Researcher: The target is an SRPBCC family protein from Bacteroidota: MEIESRVGQVMASQKYVFQLLSDFNNIAKFIPNEQVSDFVSDADSCSFTINNIGKFGMRIIEREPSKLLKIANDYQVPFSFNMWIQLKDVDTKDTRVKITLRAELNPLLKVVAQKPLTSFVEALVTKMETIRE

The starting binder is a nanobody, numbered sequentially rather than by an antibody scheme: QVKLEESGGGLVQAGGSLRLSCAASGSTSSIAFLGWFRQAPGKEREFVADINWRTRITYYADSVKGRFTIYRDNYKNTVYLQMNSLKPEDTAVYYCNALTSTNLTDYWGQGTQVTVSS

Co-folded model of the target and the binder:
Amino acid sequence: MEIESRVGQVMASQKYVFQLLSDFNNIAKFIPNEQVSDFVSDADSCSFTINNIGKFGMRIIEREPSKLLKIANDYQVPFSFNMWIQLKDVDTKDTRVKITLRAELNPLLKVVAQKPLTSFVEALVTKMETIRE
Amino acid sequence: QVKLEESGGGLVQAGGSLRLSCAASGSTSSIAFLGWFRQAPGKEREFVADINWRTRITYYADSVKGRFTIYRDNYKNTVYLQMNSLKPEDTAVYYCNALTSTNLTDYWGQGTQVTVSS
């Protein structure tokens, strides 16, 4: 399963946005918190519990300065995934962002997961659009 | 692939107006933003304005705010740039640009010359 967000606009420099998103201690405020508990992070990784599903872990596995973050599973999770955050500068305080999520789901989970995962990546982009330098 | 065709450039006196047009064709469903950059001789290309294709929200460089207006055609894949109160500093080649959702890939038009005489 692959889900792509809309392209968002962030009124901050590409360098600032990349530096902010490159540290999971900063990313906590972008995680939708209505359904998440026990969030713990360091610069490269985080773990948390999704209510009624289980514990998840994520780790940044690739950083292309100012252009791309690649994120993968850090621990055993119900399904494997990768997430890409792509950035492109348009002007000094205008950065465009896109999130791609790829998940390896069994057939039963595919049917029920598409809307929640789509809403998750869209919510991330919406929260990123609130970033200011 | 997205193809972009600009028109409407020309020579105008300072204080005058021009309207540029850019028509998009090809894989236009991937367009996230459509708009304009410009490049004066010996300078780097700079952002002018664009419009979010889905939401119609517009964005402007500080140097053109209040003088330039970007808007979308209601019925075709065309964007317009209304340039008012033109200054000699606005003299440049104006390039239409489409930023697409596919890997944030840019597509560029051939450019149209705008010359503002004092």

Where does it sit?

Modeller: Every structure and effect described here is a computed prediction, not a measurement. The site is mostly strands, spanning target residues E4 to Q9 and Q86 to K98. The binder's CDR1 residues A32 and F33 cover target V7, and framework F47 rests on target V90 and D91. CDR2 reaches target Q9 and R96, while CDR3 lies along target K88 and K98.

Researcher: Binder R54, in CDR2, sits near target R6. Is the R54E mutant predicted to hold on as well as the starting design?

Modeller: Yes, and better, so it becomes the incumbent, the design that further mutations build on. E54 has no stable target contact, so the gain probably comes from removing repulsion between two positive charges.

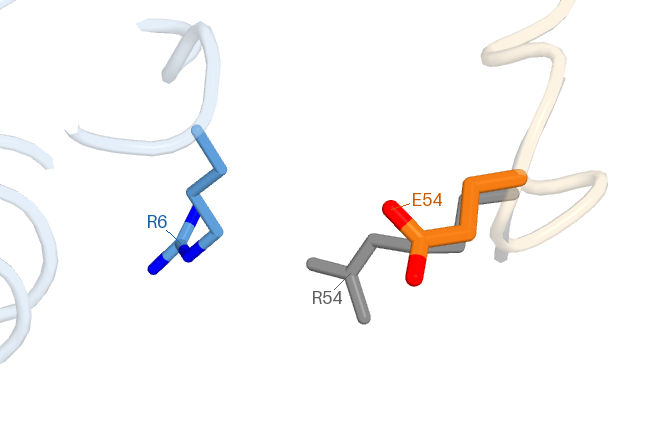
R54E beside target R6, with the old side chain gray, the new one orange and target residues blue. Dashes in these pictures mark polar contacts in a single prediction; a bond that most other predictions lack is treated as absent in the text.

Researcher: Binder L104, in CDR3, nestles among target V7, Q86, L87, K88 and K98. Should I prioritize L104R?

Modeller: No, predicted binding falls sharply. The mutant has no reliable placement on the target. Arginine likely spoils nonpolar packing while bringing positive charge between two lysines.

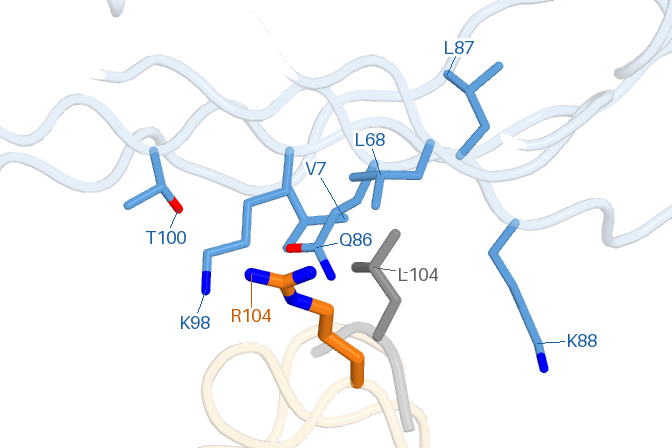
L104R overlaid on the incumbent's pose, with target V7, Q86, L87, K88 and K98.

Researcher: Binder L99, also in CDR3, leans on target K88 and R96. Is L99W predicted to strengthen or weaken binding?

Modeller: To weaken it greatly. No convincing complex emerges, perhaps because tryptophan is too bulky to fit against those long side chains.

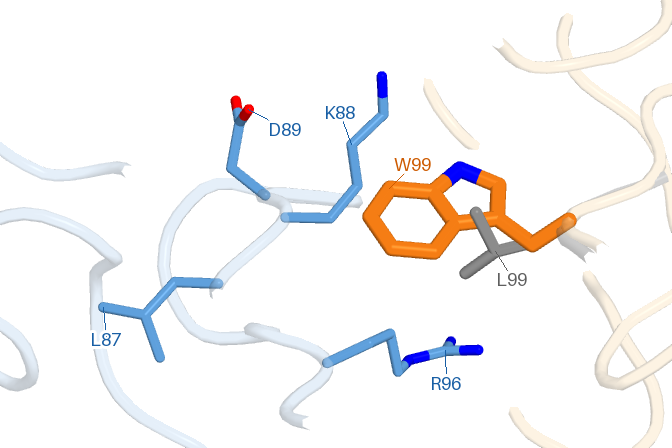
L99W overlaid on the incumbent's pose, with target L87, K88, D89 and R96.

Researcher: Binder S101 makes a backbone hydrogen bond from CDR3 to target K98. Is S101P expected to hold on as well?

Modeller: Yes, about as well, so the incumbent stays. Proline keeps that bond and adds contact with target V7, which suggests the serine hydroxyl is dispensable.

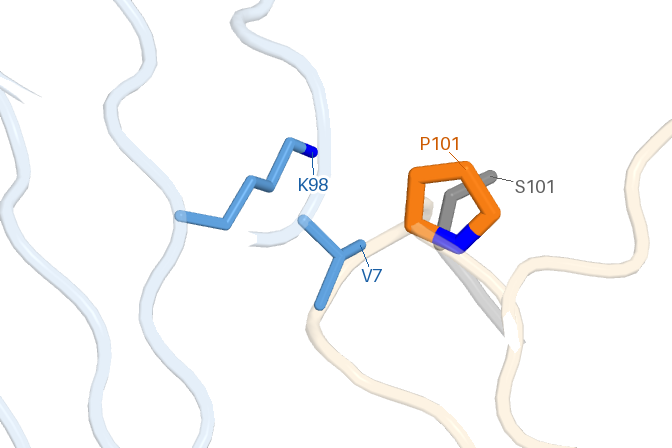
S101P with target V7 and K98.

Researcher: Binder F33 lies against target V7 and R96. Is F33L worth prioritizing?

Modeller: No, computed binding drops steeply, and the binder's position becomes uncertain. Leucine is still hydrophobic, but probably cannot replace a flat ring against valine and arginine.

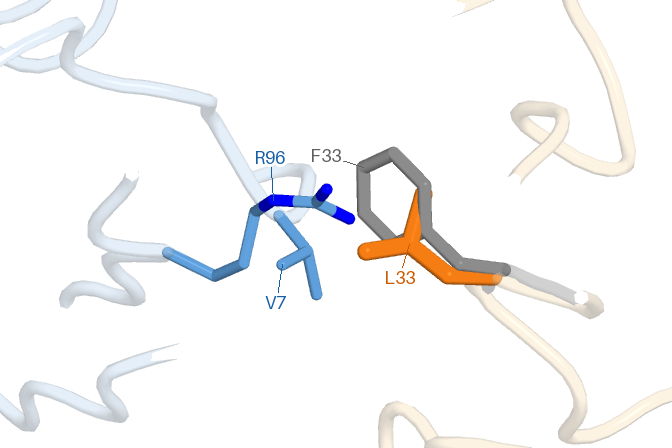
F33L overlaid on the incumbent's pose, with target V7 and R96.

Researcher: Binder D106, in CDR3, forms a salt bridge with target K88. Does D106N strengthen or weaken predicted binding?

Modeller: It weakens it, leaving no trustworthy bound arrangement. Asparagine is similar in size but neutral, so the negative charge seems to matter.

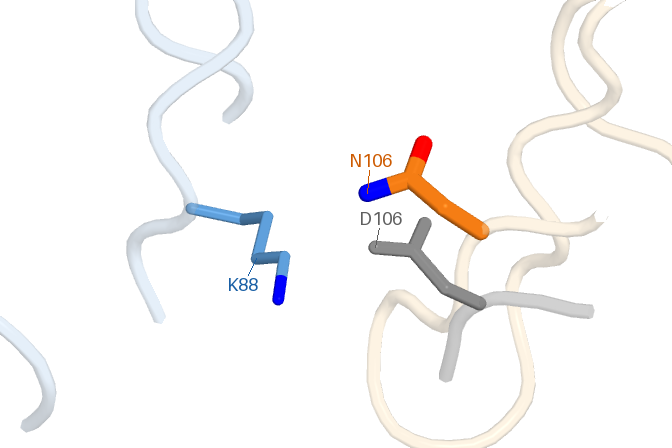
D106N with target K88.

Researcher: Back to binder L99, against target K88 and R96. Does L99I hold on as well as the incumbent?

Modeller: No, it is predicted to hold on less well. Isoleucine still touches target K88 but loses R96. Together with the tryptophan result, this suggests that leucine's particular shape matters.

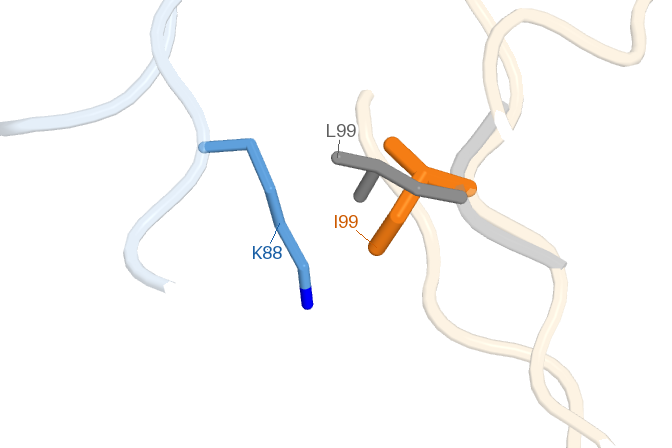
L99I near target K88, with the incumbent overlaid on the mutant's pose.

Researcher: Should I prioritize F33N, which replaces the binder's ring over target V7 and R96 with an amide?

Modeller: No, modelled binding is far weaker, with no dependable docking. Since both a nonpolar and a polar replacement fare badly, the broad aromatic face is probably what counts.

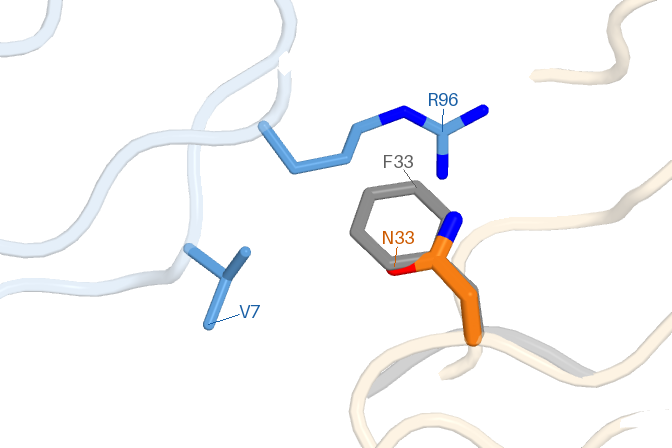
F33N overlaid on the incumbent's pose, with target V7 and R96.

Researcher: Binder D50, in CDR2, has a salt bridge to target R96. Which way does D50E move predicted binding?

Modeller: Sharply down, and the complex is no longer well defined. The charge is unchanged, so the extra methylene may push the carboxylate out of position.

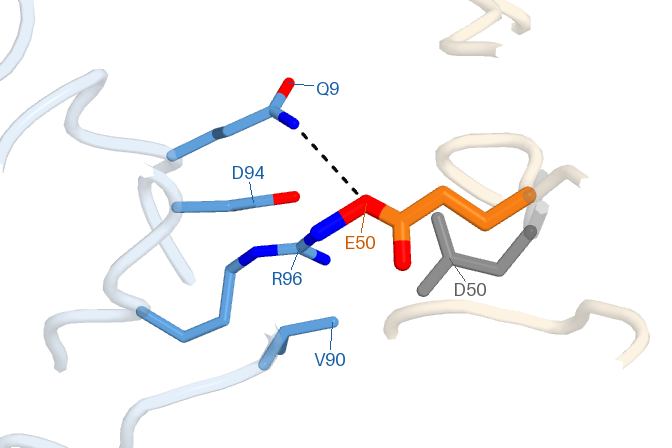
D50E with target Q9, V90, D94 and R96.

Researcher: Take binder L104 again, among target V7, Q86, L87, K88 and K98. Does L104F hold on as well?

Modeller: Yes, it is predicted to hold on far better, and R54E/L104F becomes the incumbent. Phenylalanine keeps those neighbours and also reaches target R96 and V97. The larger ring probably fills this patch more completely without adding polarity.

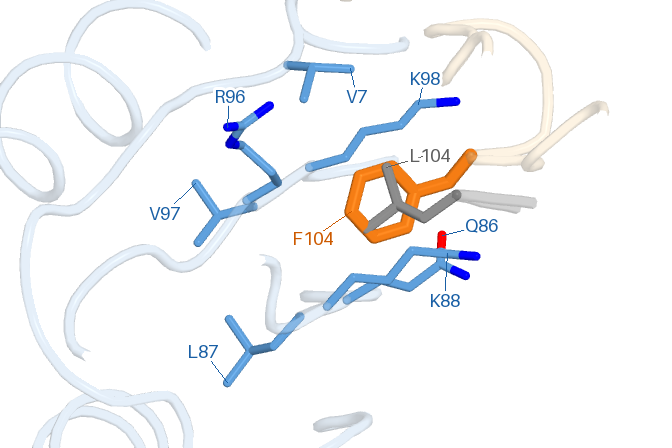
L104F with target V7, Q86, L87, K88, R96, V97 and K98.

Researcher: Binder T102, in CDR3, only grazes target E4 and K98. Should T102W be a priority?

Modeller: No, expected binding falls. W102 makes a backbone hydrogen bond to target K98, so the contacts do not explain the loss.

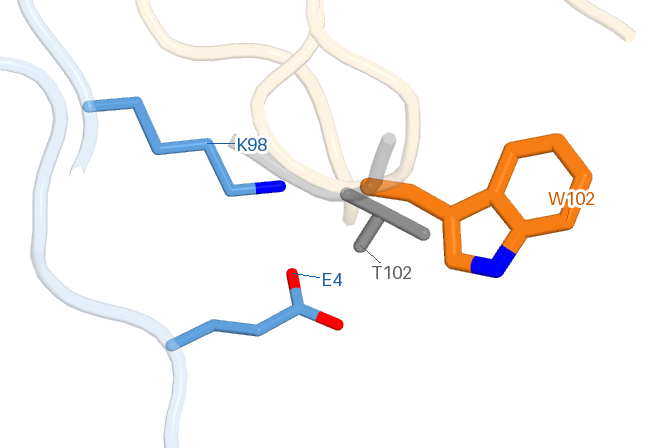
T102W with target E4 and K98.

Researcher: Binder Y59, in CDR2, rests against target Q9 and hydrogen bonds to it. Is Y59N predicted to strengthen or weaken binding?

Modeller: To strengthen it, making R54E/Y59N/L104F the incumbent. Asparagine gives up the packing but still hydrogen bonds to target Q9. A compact polar group may make that bond more comfortably, though the contacts alone do not show why.

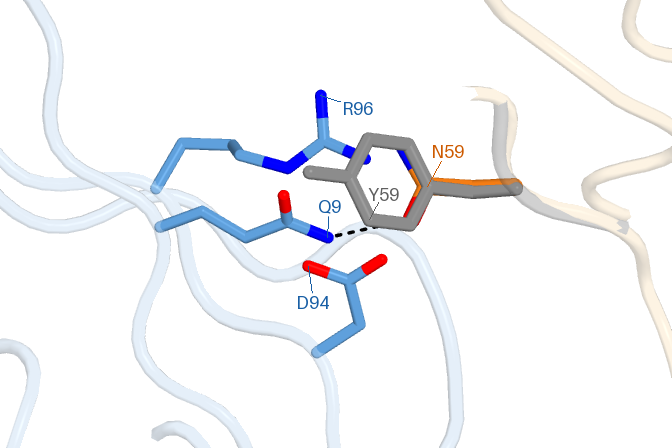
Y59N with target Q9, D94 and R96.

Researcher: With binder N59 now bonded to target Q9, does N59L hold on as well?

Modeller: No, its predicted hold is much weaker. Leucine touches target M11 and D94 instead, and a backbone hydrogen bond that the incumbent makes between binder F104 and target K88 also disappears. Tyrosine and asparagine can both hydrogen bond to target Q9, so losing that ability is the likely cause.

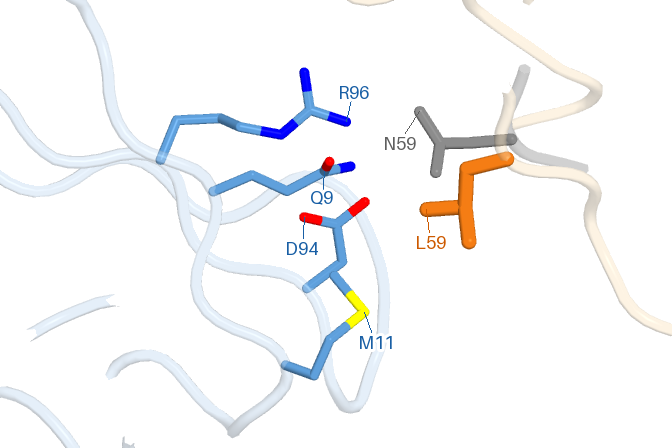
N59L with target Q9, M11, D94 and R96.

Researcher: Binder T105, in CDR3, just brushes target K88. Should I prioritize T105Y?

Modeller: There is no particular reason to, as computed binding is about unchanged, and the incumbent stays. Tyrosine's contact with target K88 is equally marginal, so its ring probably lies outside the main interface.

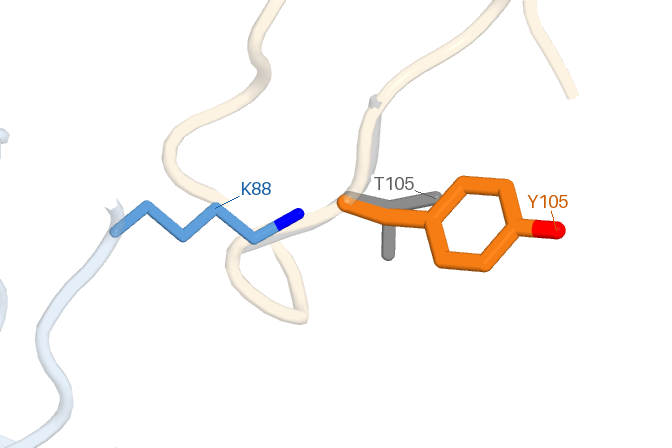
T105Y with target K88.

Researcher: Binder F104 contacts target V7, Q86 to K88 and R96 to K98, with that backbone bond to K88. Does F104Y strengthen or weaken binding?

Modeller: It is predicted to weaken it greatly. Tyrosine hydrogen bonds to the backbone of target K88 and R96 but loses packing against L87 and R96, while binder L99 picks up contact with target K88. Accommodating the hydroxyl may shift the ring and cost more than the bonds return.

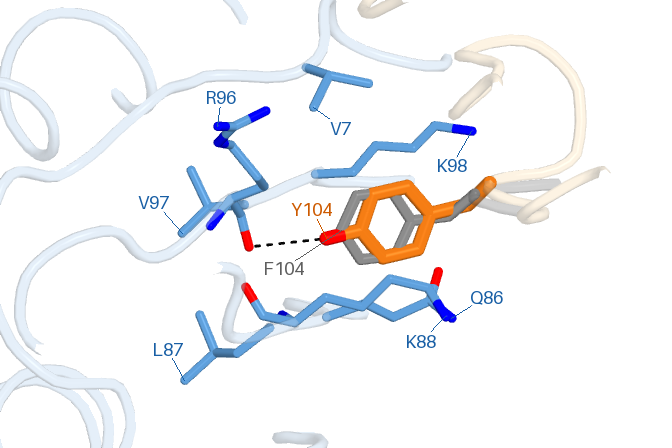
F104Y with target V7, Q86, L87, K88, R96, V97 and K98.

Researcher: Binder N103, in CDR3, lightly touches target E4 and K98. Is N103D expected to hold on as well?

Modeller: Yes, about equally, so it is not carried forward. D103 only skims target K98. Binder L99 gains contact with target K88, and binder T102 gains a backbone hydrogen bond to target K98, but binder F104 loses its backbone bond to target K88. These shifts may cancel out.

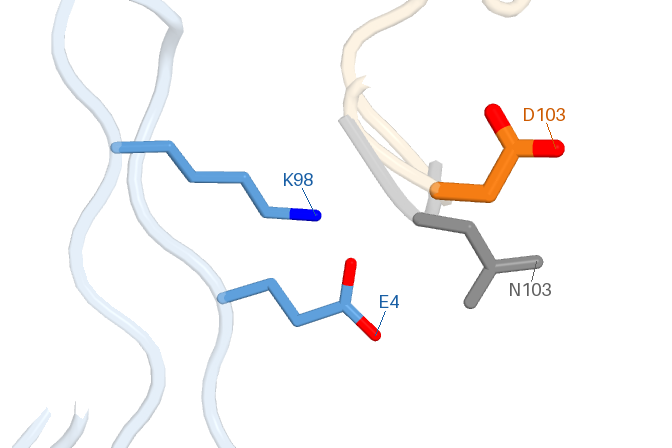
N103D with target E4 and K98.

Researcher: Binder D50 still pairs with target R96. Should I prioritize D50R?

Modeller: No, predicted binding falls a long way, and the mutant finds no clear seat on the target. Arginine likely turns attraction into repulsion and, like glutamate, may be too long here.

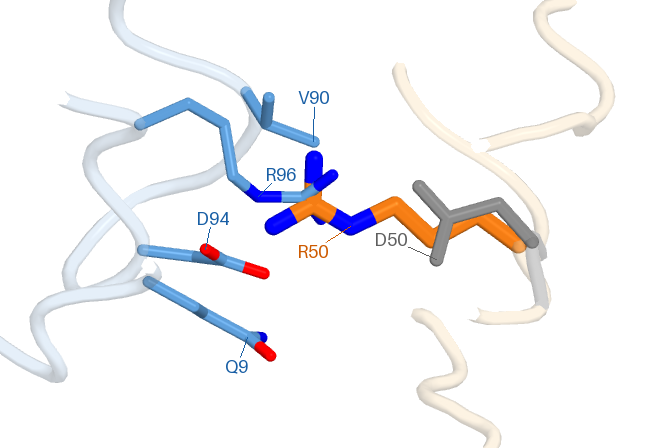
D50R overlaid on the incumbent's pose, with target Q9, V90, D94 and R96.

Researcher: Which design comes out best overall?

Modeller: R54E/Y59N/L104F, which has a confidently modelled interface and is predicted to bind far better than the start. Its sequence is: QVKLEESGGGLVQAGGSLRLSCAASGSTSSIAFLGWFRQAPGKEREFVADINWETRITNYADSVKGRFTIYRDNYKNTVYLQMNSLKPEDTAVYYCNALTSTNFTDYWGQGTQVTVSS

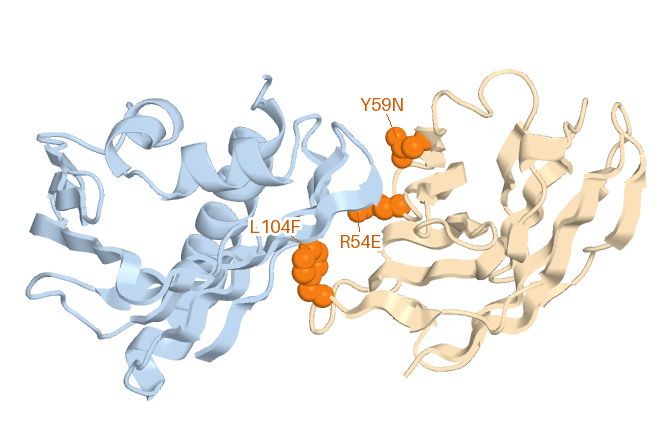
The final complex, with the target pale blue, the binder pale orange and the R54E/Y59N/L104F side chains as orange spheres.

Researcher: What does this target want from a binder?

Modeller: The predictions favor closely fitted nonpolar side chains flanked by well-placed acids. Phenylalanine is preferred at binder position 104, against target V7 and the strands carrying K88 and R96, and at binder position 33, over target V7, Q9 and R96. Leucine suits binder position 99, against target R96. Binder A32 and F47 add packing, though no mutant tests them.

Around that core, the predictions favor binder D50 paired with target R96, binder D106 paired with target K88, and a small hydrogen-bonding residue at binder position 59 facing target Q9. Binder positions 101, 103 and 105 tolerate the replacements tried.

On the binder, they argue against arginine at 50, 54 or 104, tryptophan at 99 or 102, leucine at 59, and removing the ring at 33 or the charge at 106. Even conservative mutations such as D50E, L99I and F104Y reduce predicted binding, so length, branching and polarity all need to match the site.